# Side-chain changes in a minibinder for a Spore Coat Protein U domain

The target was a Spore Coat Protein U domain-containing protein from Gammaproteobacteria.

Target sequence: MRKIAFAAAIAAATTAGIAQADTSVEVPLNGTLAKECAISAYLNGPFDALDMKSTEKQGAESVTVNCNYGGSASVTFASANAGKMVSDNSEVPYQLIVSGSGSPFANGVSLATAQTWNGWPTVANNDQSRSLSVKLDSAATVAGDYSDNITVSVAAN

Starting binder: EPSIPIGPGNKIPVDENHILVIVVSKIKQQAIIFYLRRTSRGYMLSPEFTIEKEELPELEKIAEEIAEKLREELRRLRQ

The predicted pose of the binder on its target:
Amino acid sequence: MRKIAFAAAIAAATTAGIAQADTSVEVPLNGTLAKECAISAYLNGPFDALDMKSTEKQGAESVTVNCNYGGSASVTFASANAGKMVSDNSEVPYQLIVSGSGSPFANGVSLATAQTWNGWPTVANNDQSRSLSVKLDSAATVAGDYSDNITVSVAAN
Amino acid sequence: EPSIPIGPGNKIPVDENHILVIVVSKIKQQAIIFYLRRTSRGYMLSPEFTIEKEELPELEKIAEEIAEKLREELRRLRQ
Repeated sequence: MRKIAFAAAIAAATTAGIAQADTSVEVPLNGTLAKECAISAYLNGPFDALDMKSTEKQGAESVTVNCNYGGSASVTFASANAGKMVSDNSEVPYQLIVSGSGSPFANGVSLATAQTWNGWPTVANNDQSRSLSVKLDSAATVAGDYSDNITVSVAAN
Repeated sequence: EPSIPIGPGNKIPVDENHILVIVVSKIKQQAIIFYLRRTSRGYMLSPEFTIEKEELPELEKIAEEIAEKLREELRRLRQ
């Protein structure tokens, strides 16, 4: 029987081969969340009144990084006045000290140029804080109002 | 890149949760006015404003004008 064998072959093809034909459709869903970091500080004022006659470590401003991923972030420190406390007639260089495990600046660094710590630890959506302090290279000897600012910025790695 | 200014910048309150911080660079003959928002983690940067050499003599006036414009915008958003 050619008709029966043909009908059976069609039925087998429709059940076996057509069984791959879906009564449903897959709609792929995908999305990406980029790495992001935030940086904050309380600005509590320990740097507002440095003792210009002291060469001991001073200040203790906590800086907090919070990233949406785990690993590390790059944190850059840039002085407005090239790593110096500046008055009208005098300048006093200082070292930035950044506390904490893994800090390359735990013993001080000059901000004559911007300095980056590319290993600031991150844990997804958790605060990671370090304390910033300064140490004057020498005591000031000229009267004046001395100031500087450090801009601290963060980039995701 | 998010950033925060550390140091003895002049601070101008905008409202109870917002301040301006003025940072002067004598070397660059510029100032930057940082607009900061208070959060549970401390202050965080919103936009910043650069003040060039020619406008430095008016820096305090410009900063207060910015603060007042920001106060007006904050009132509008709270309605």

All structures and binding effects described here were computed, and none were measured.

## The binder's first strand

The first mutant was P2V+S3P+P8G. Binder Pro2 made a backbone hydrogen bond with target Val154, Ser3 rested on target Ser153, and Pro8 touched target Ser147. Predicted binding was worse than for the starting design, the running best. The pose shifted: Val2 paired with target Val152, displacing binder Ile4, while Pro3 and Gly8 made only faint contact. Proline lacks a backbone NH and fits poorly within strands, which may explain the slipped pairing.

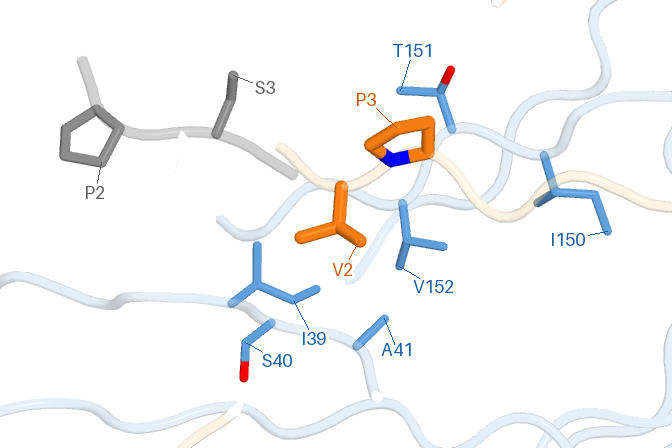
P2V and S3P near target Ile39, Ala41 and Val152, with the old binder overlaid on the new pose (old side chains gray, new ones orange, target residues blue). Dashes in these pictures mark polar contacts in a single prediction; only those that persist from model to model count as bonds in the text.

## The loops around binder positions 27 and 41

Next came S25A+I27V+R41A. Binder Ser25 hydrogen-bonded to the backbone of target Ala80, Ile27 touched target Asn81, and Arg41 formed a salt bridge with target Asp127. For this variant, binding probably deteriorated sharply. No reliable pose emerged. Alanine can supply neither the hydroxyl nor the charge, so either loss could have contributed.

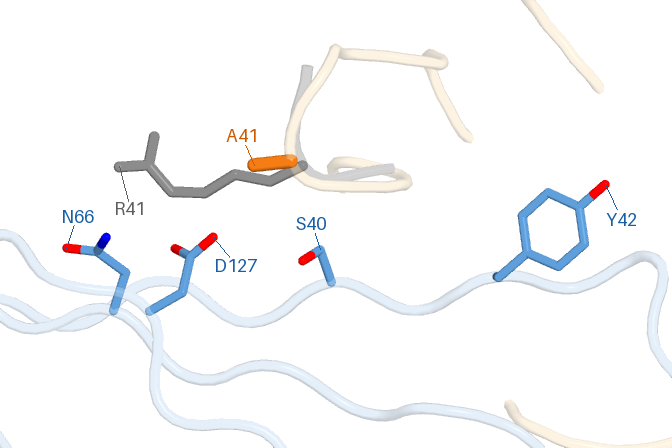
R41A beside target Ser40, Tyr42 and Asp127.

R41Q changed only the arginine, which also bonded through its backbone to target Ser40. Against the running best, this mutant lost on predicted affinity. Its placement was uncertain. Glutamine is long and polar but neutral, which suggests that positive charge mattered opposite target Asp127.

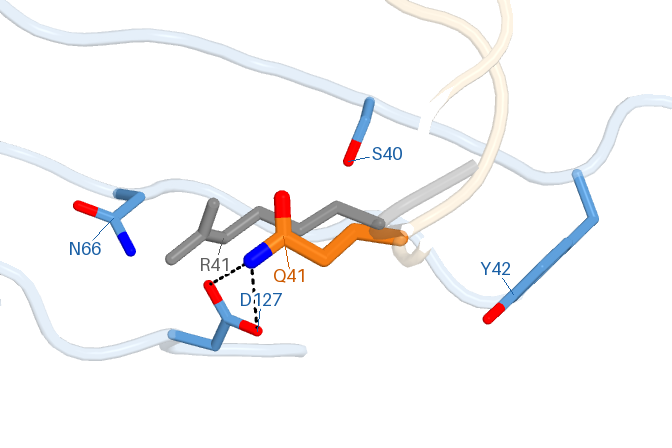
R41Q near target Ser40 and Asp127.

P2K+K26R+R41S altered binder Pro2 at target Val154, Lys26 in its salt bridge with target Asp88, and Arg41 at target Asp127. The prediction was far worse than for the running best. The complex could not be modelled with confidence. Position 41 had again lost its charge, although the accompanying changes may have added to the damage.

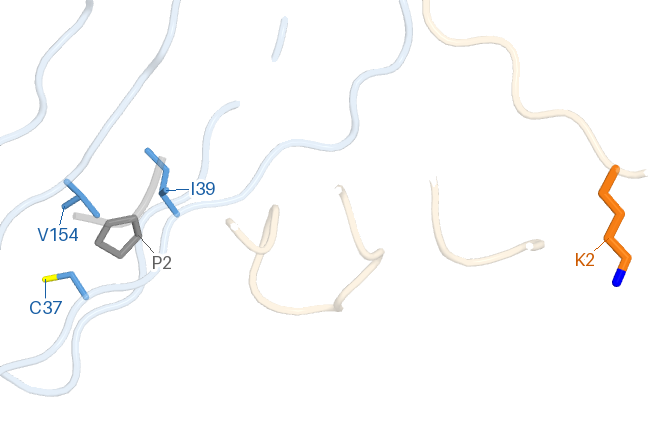
P2K near target Cys37, Ile39 and Val154, with the mutant overlaid on the earlier pose.

In P5S+I27M+G42L, binder Pro5 had only grazed target Ile150 and its neighbors, Ile27 lay against target Asn81, and Gly42 skimmed target residues 40–42. Binding probably weakened greatly, and no dependable pose was found. The old contacts hardly explained this. Perhaps proline's rigidity or glycine's freedom to turn had been shaping the binder's backbone.

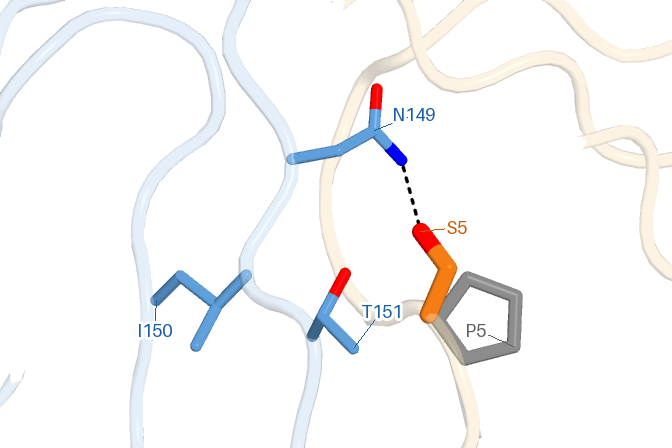
P5S beside target Asn149, Ile150 and Thr151.

## The fifth strand and its flanking loops

L45A shortened a residue in the binder's fifth strand that had no consistent target contact. This mutant beat the running best on predicted affinity and replaced it. Ala45 made a backbone hydrogen bond with target Ile39, while binder Pro8 and Met44 lost their contacts with target Ser147 and Ser40. The smaller side chain probably let the strands approach closely enough to extend their pairing.

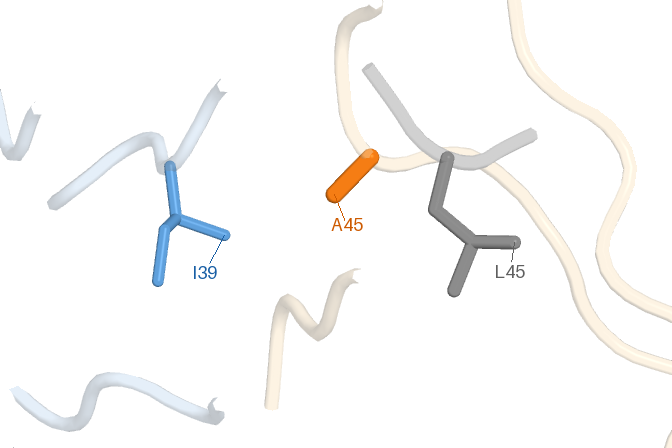
L45A next to target Ile39.

P2L+I27V+R41K followed, changing binder Pro2 at target Val154, Ile27 at target Asn81, and Arg41 at target Asp127. Modelled binding was much worse than for the running best, with no trustworthy placement. Since lysine kept the charge and the other changes stayed hydrophobic, the chemistry offered no clear explanation.

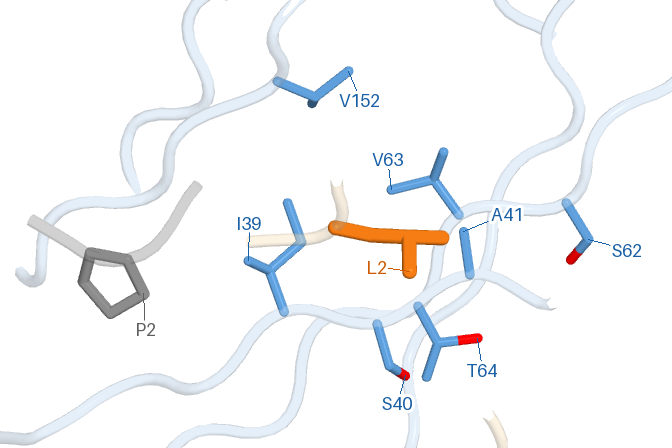
P2L near target Ile39, Ala41 and Val152, with the mutant overlaid on the earlier pose.

I4W+G42T+Y43E affected both pairing strands. Binder Ile4 touched target Ile39 and paired with target Val152, Gly42 brushed target Tyr42, and Tyr43 paired with target Ala41 while leaning on target Leu43. Binding probably fell steeply, and the pose was unresolved. Tryptophan may have been too bulky, threonine too restrictive for the turn, or glutamate too polar beside a leucine.

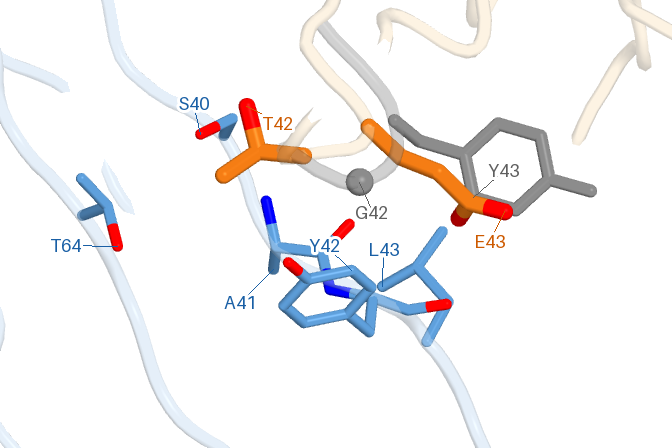
Y43E and G42T near target Ala41, Tyr42 and Leu43, with the mutant overlaid on the earlier pose.

P2L+R41K+S46L revisited binder Pro2 at target Val154 and Arg41 at target Asp127, and also replaced Ser46, which had no stable target contact. The mutant won on predicted affinity and became the running best. Leu2 kept the backbone bond, Lys41 kept the salt bridge, and Leu46 stayed out of steady contact. Binder Ser3 gained a hydrogen bond to target Ser153, though Glu1 and Ile6 lost some contacts. P2L and R41K were evidently acceptable in this setting, but no change could be credited individually.

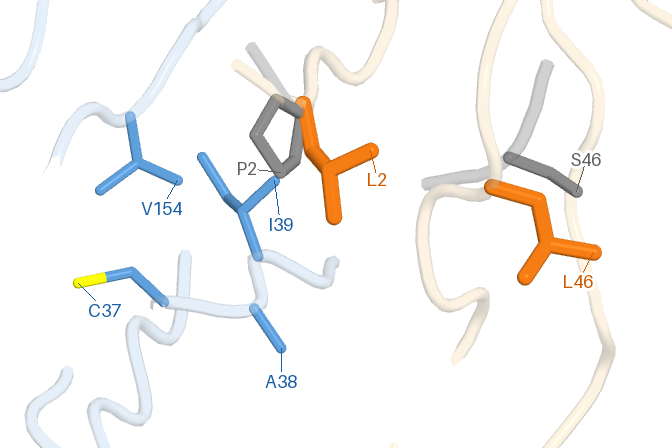
P2L and S46L, shown with target Cys37, Ala38, Ile39 and Val154.

## The third strand and the contacts around it

In V24F+I27V+K28T, binder Val24 had grazed target Ala80, Ile27 touched target Asn81 and Ala82, and Lys28 had no lasting partner. Predicted binding was better, making this the running best. Phe24 remained marginal, Val27 kept the Ala82 contact, and Thr28 found no steady partner. Binder Lys26, however, gained a backbone-to-backbone hydrogen bond with target Ala80, so the changes may together have settled the loop. I27V, present in earlier losing mutants, was therefore not harmful in every context.

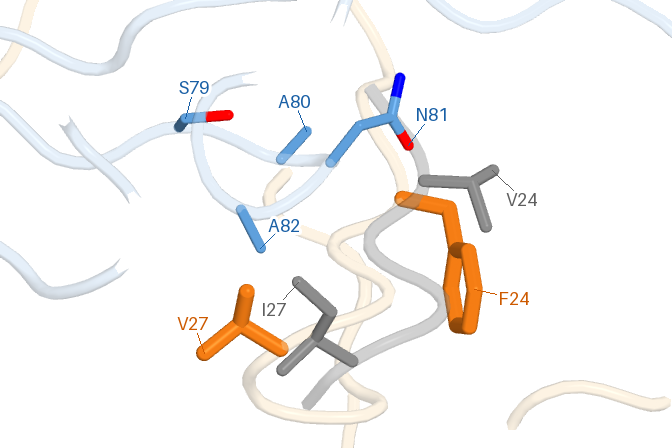
I27V and V24F near target Ala80, Asn81 and Ala82.

L2M+V23L+Y43F made conservative swaps at binder Leu2, paired with target Val154; Val23, against target Asn149; and Tyr43, against target Ala41 and Leu43. Binding probably deteriorated severely. All of those contacts survived, so they did not explain the drop.

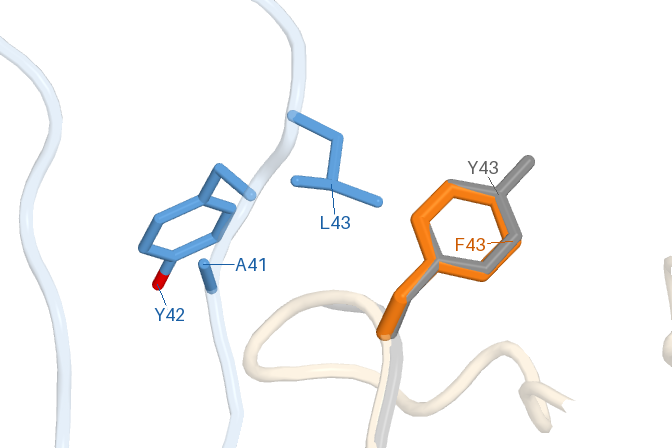
Y43F beside target Ala41, Tyr42 and Leu43.

P8S+K26M+Y43L replaced residues whose backbones bonded to the target: binder Pro8 to Asn149, Lys26 to Ala80, and Tyr43 to Ala41. Against the running best, it lost heavily on predicted affinity. Those bonds disappeared, as did the ones from binder Ser3 and Gly7. Met26 reached target Val86 and Glu91, and Leu43 still touched the target's own Leu43, but side-chain contact apparently could not make up for the lost pairing.

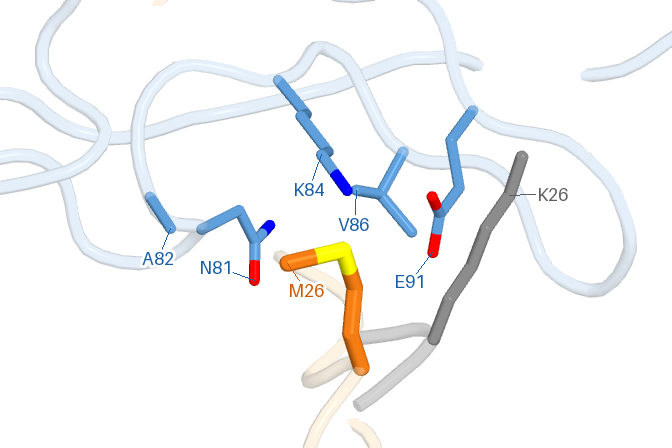
K26M near target Asn81, Val86 and Glu91, with the old binder overlaid on the new pose.

## Along the target's 149–154 strand

S3L+V23I+F24M changed binder Ser3, hydrogen-bonded to target Ser153; Val23, against target Asn149; and Phe24, at the fringe of target Ala80. The computed result was far worse than the running best, with no credible pose. Leucine could not replace the serine's hydrogen bond, and isoleucine may have crowded Asn149, though neither effect was isolated.

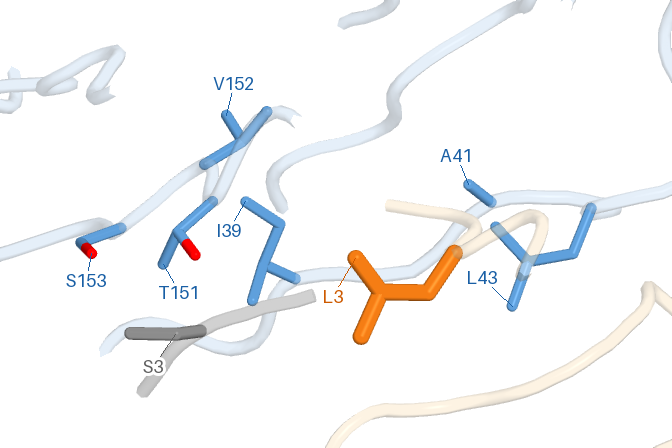
S3L near target Thr151, Val152 and Ser153, with the mutant overlaid on the earlier pose.

S3P+P8G+K41R altered binder Ser3 at target Ser153, Pro8 at target Asn149, and Lys41 at target Asp127. Binding probably weakened substantially. Arg41 kept the salt bridge, Gly8 bonded to target Asp148 and Asn149, and binder Lys11 gained a salt bridge with target Asp48. But Pro3 made little contact, and Leu2 lost its pairing with target Val154. As in the first mutant, proline may have disturbed the strand, here outweighing the gains elsewhere.

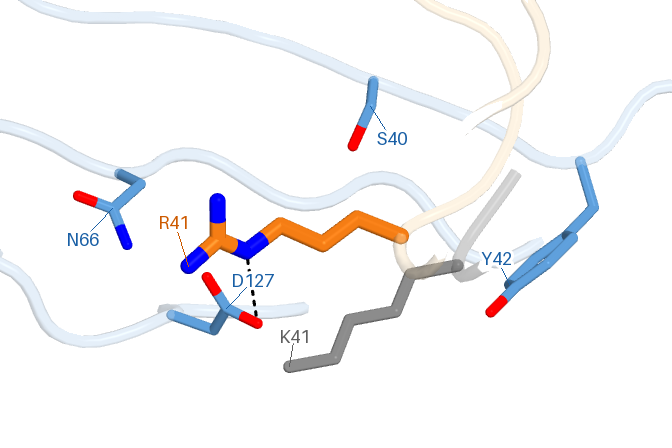
K41R beside target Ser40, Tyr42 and Asp127.

V23L on its own enlarged the binder residue resting on target Asn149. It lost to the running best on predicted affinity. Leu23 still touched Asn149, so the contacts gave no reason; compact valine, which favors strands, may simply have fitted better. This change could account for part of the larger drop seen with L2M+V23L+Y43F.

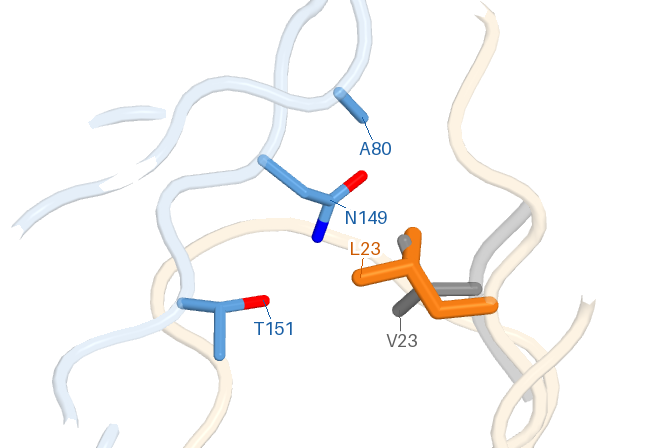
V23L near target Ala80, Asn149 and Thr151.

E1I+I4V+V27I changed binder Glu1 at target Ser153, Ile4 against target Ile39, Ser40 and Ala41, and Val27 at target Ala82. Predicted binding was worse than for the running best. Ile1 and Ile27 made only slight contact, while Val4 kept its partners. Binder Gly7 and Leu36 gained contacts with target Leu43, but these apparently did not offset the looser fit at positions 1 and 27 or the smaller side chain at 4.

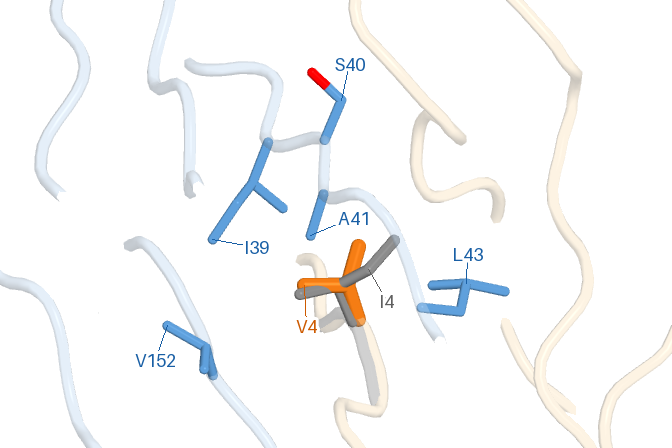
I4V near target Ile39, Ser40, Ala41 and Val152.

## The whole interface

The best design combined L45A, P2L+R41K+S46L and V24F+I27V+K28T. Its predicted binding was far better than the start's, and its interface was modelled with confidence.

Final binder: ELSIPIGPGNKIPVDENHILVIVFSKVTQQAIIFYLRRTSKGYMALPEFTIEKEELPELEKIAEEIAEKLREELRRLRQ

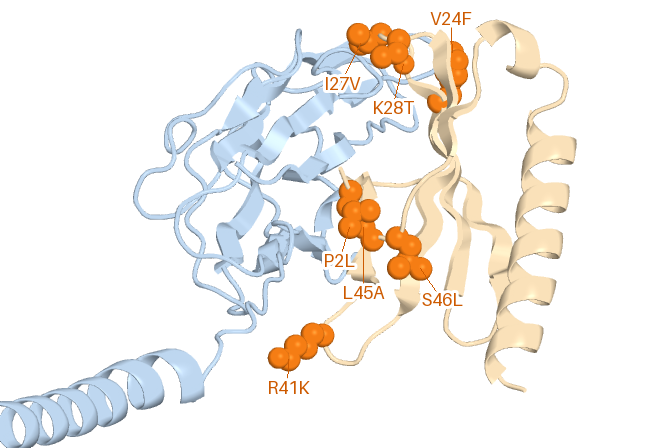
The final complex, with the target pale blue, the binder pale orange and the changed side chains as orange spheres.

The predictions favored a binder that paired its backbone with two target strands. Binder Leu2, Ile4 and Ile6 bonded to target Val154, Val152 and Ile150, while binder Tyr43 and Ala45 bonded to target Ala41 and Ile39. Binder Gly7 and Pro8 held target Asn149, and Lys26 held target Ala80.

The clearest side-chain preferences, each backed by a single change, were a small residue at binder position 45, a positive charge at 41 facing target Asp127, and valine over leucine at 23. The best design also kept medium-sized hydrophobic residues at 4 and 6, against target Ile39 and Phe47, a hydrogen-bonding serine at 3, and tyrosine at 43 against target Leu43.

The predictions argued against neutralizing position 41. More tentatively, because these changes came in groups, they disfavored proline at 3, tryptophan at 4, and replacing Pro8, Gly42 or Tyr43. Extra contacts elsewhere did not rescue predicted binding when the strand pairing was lost.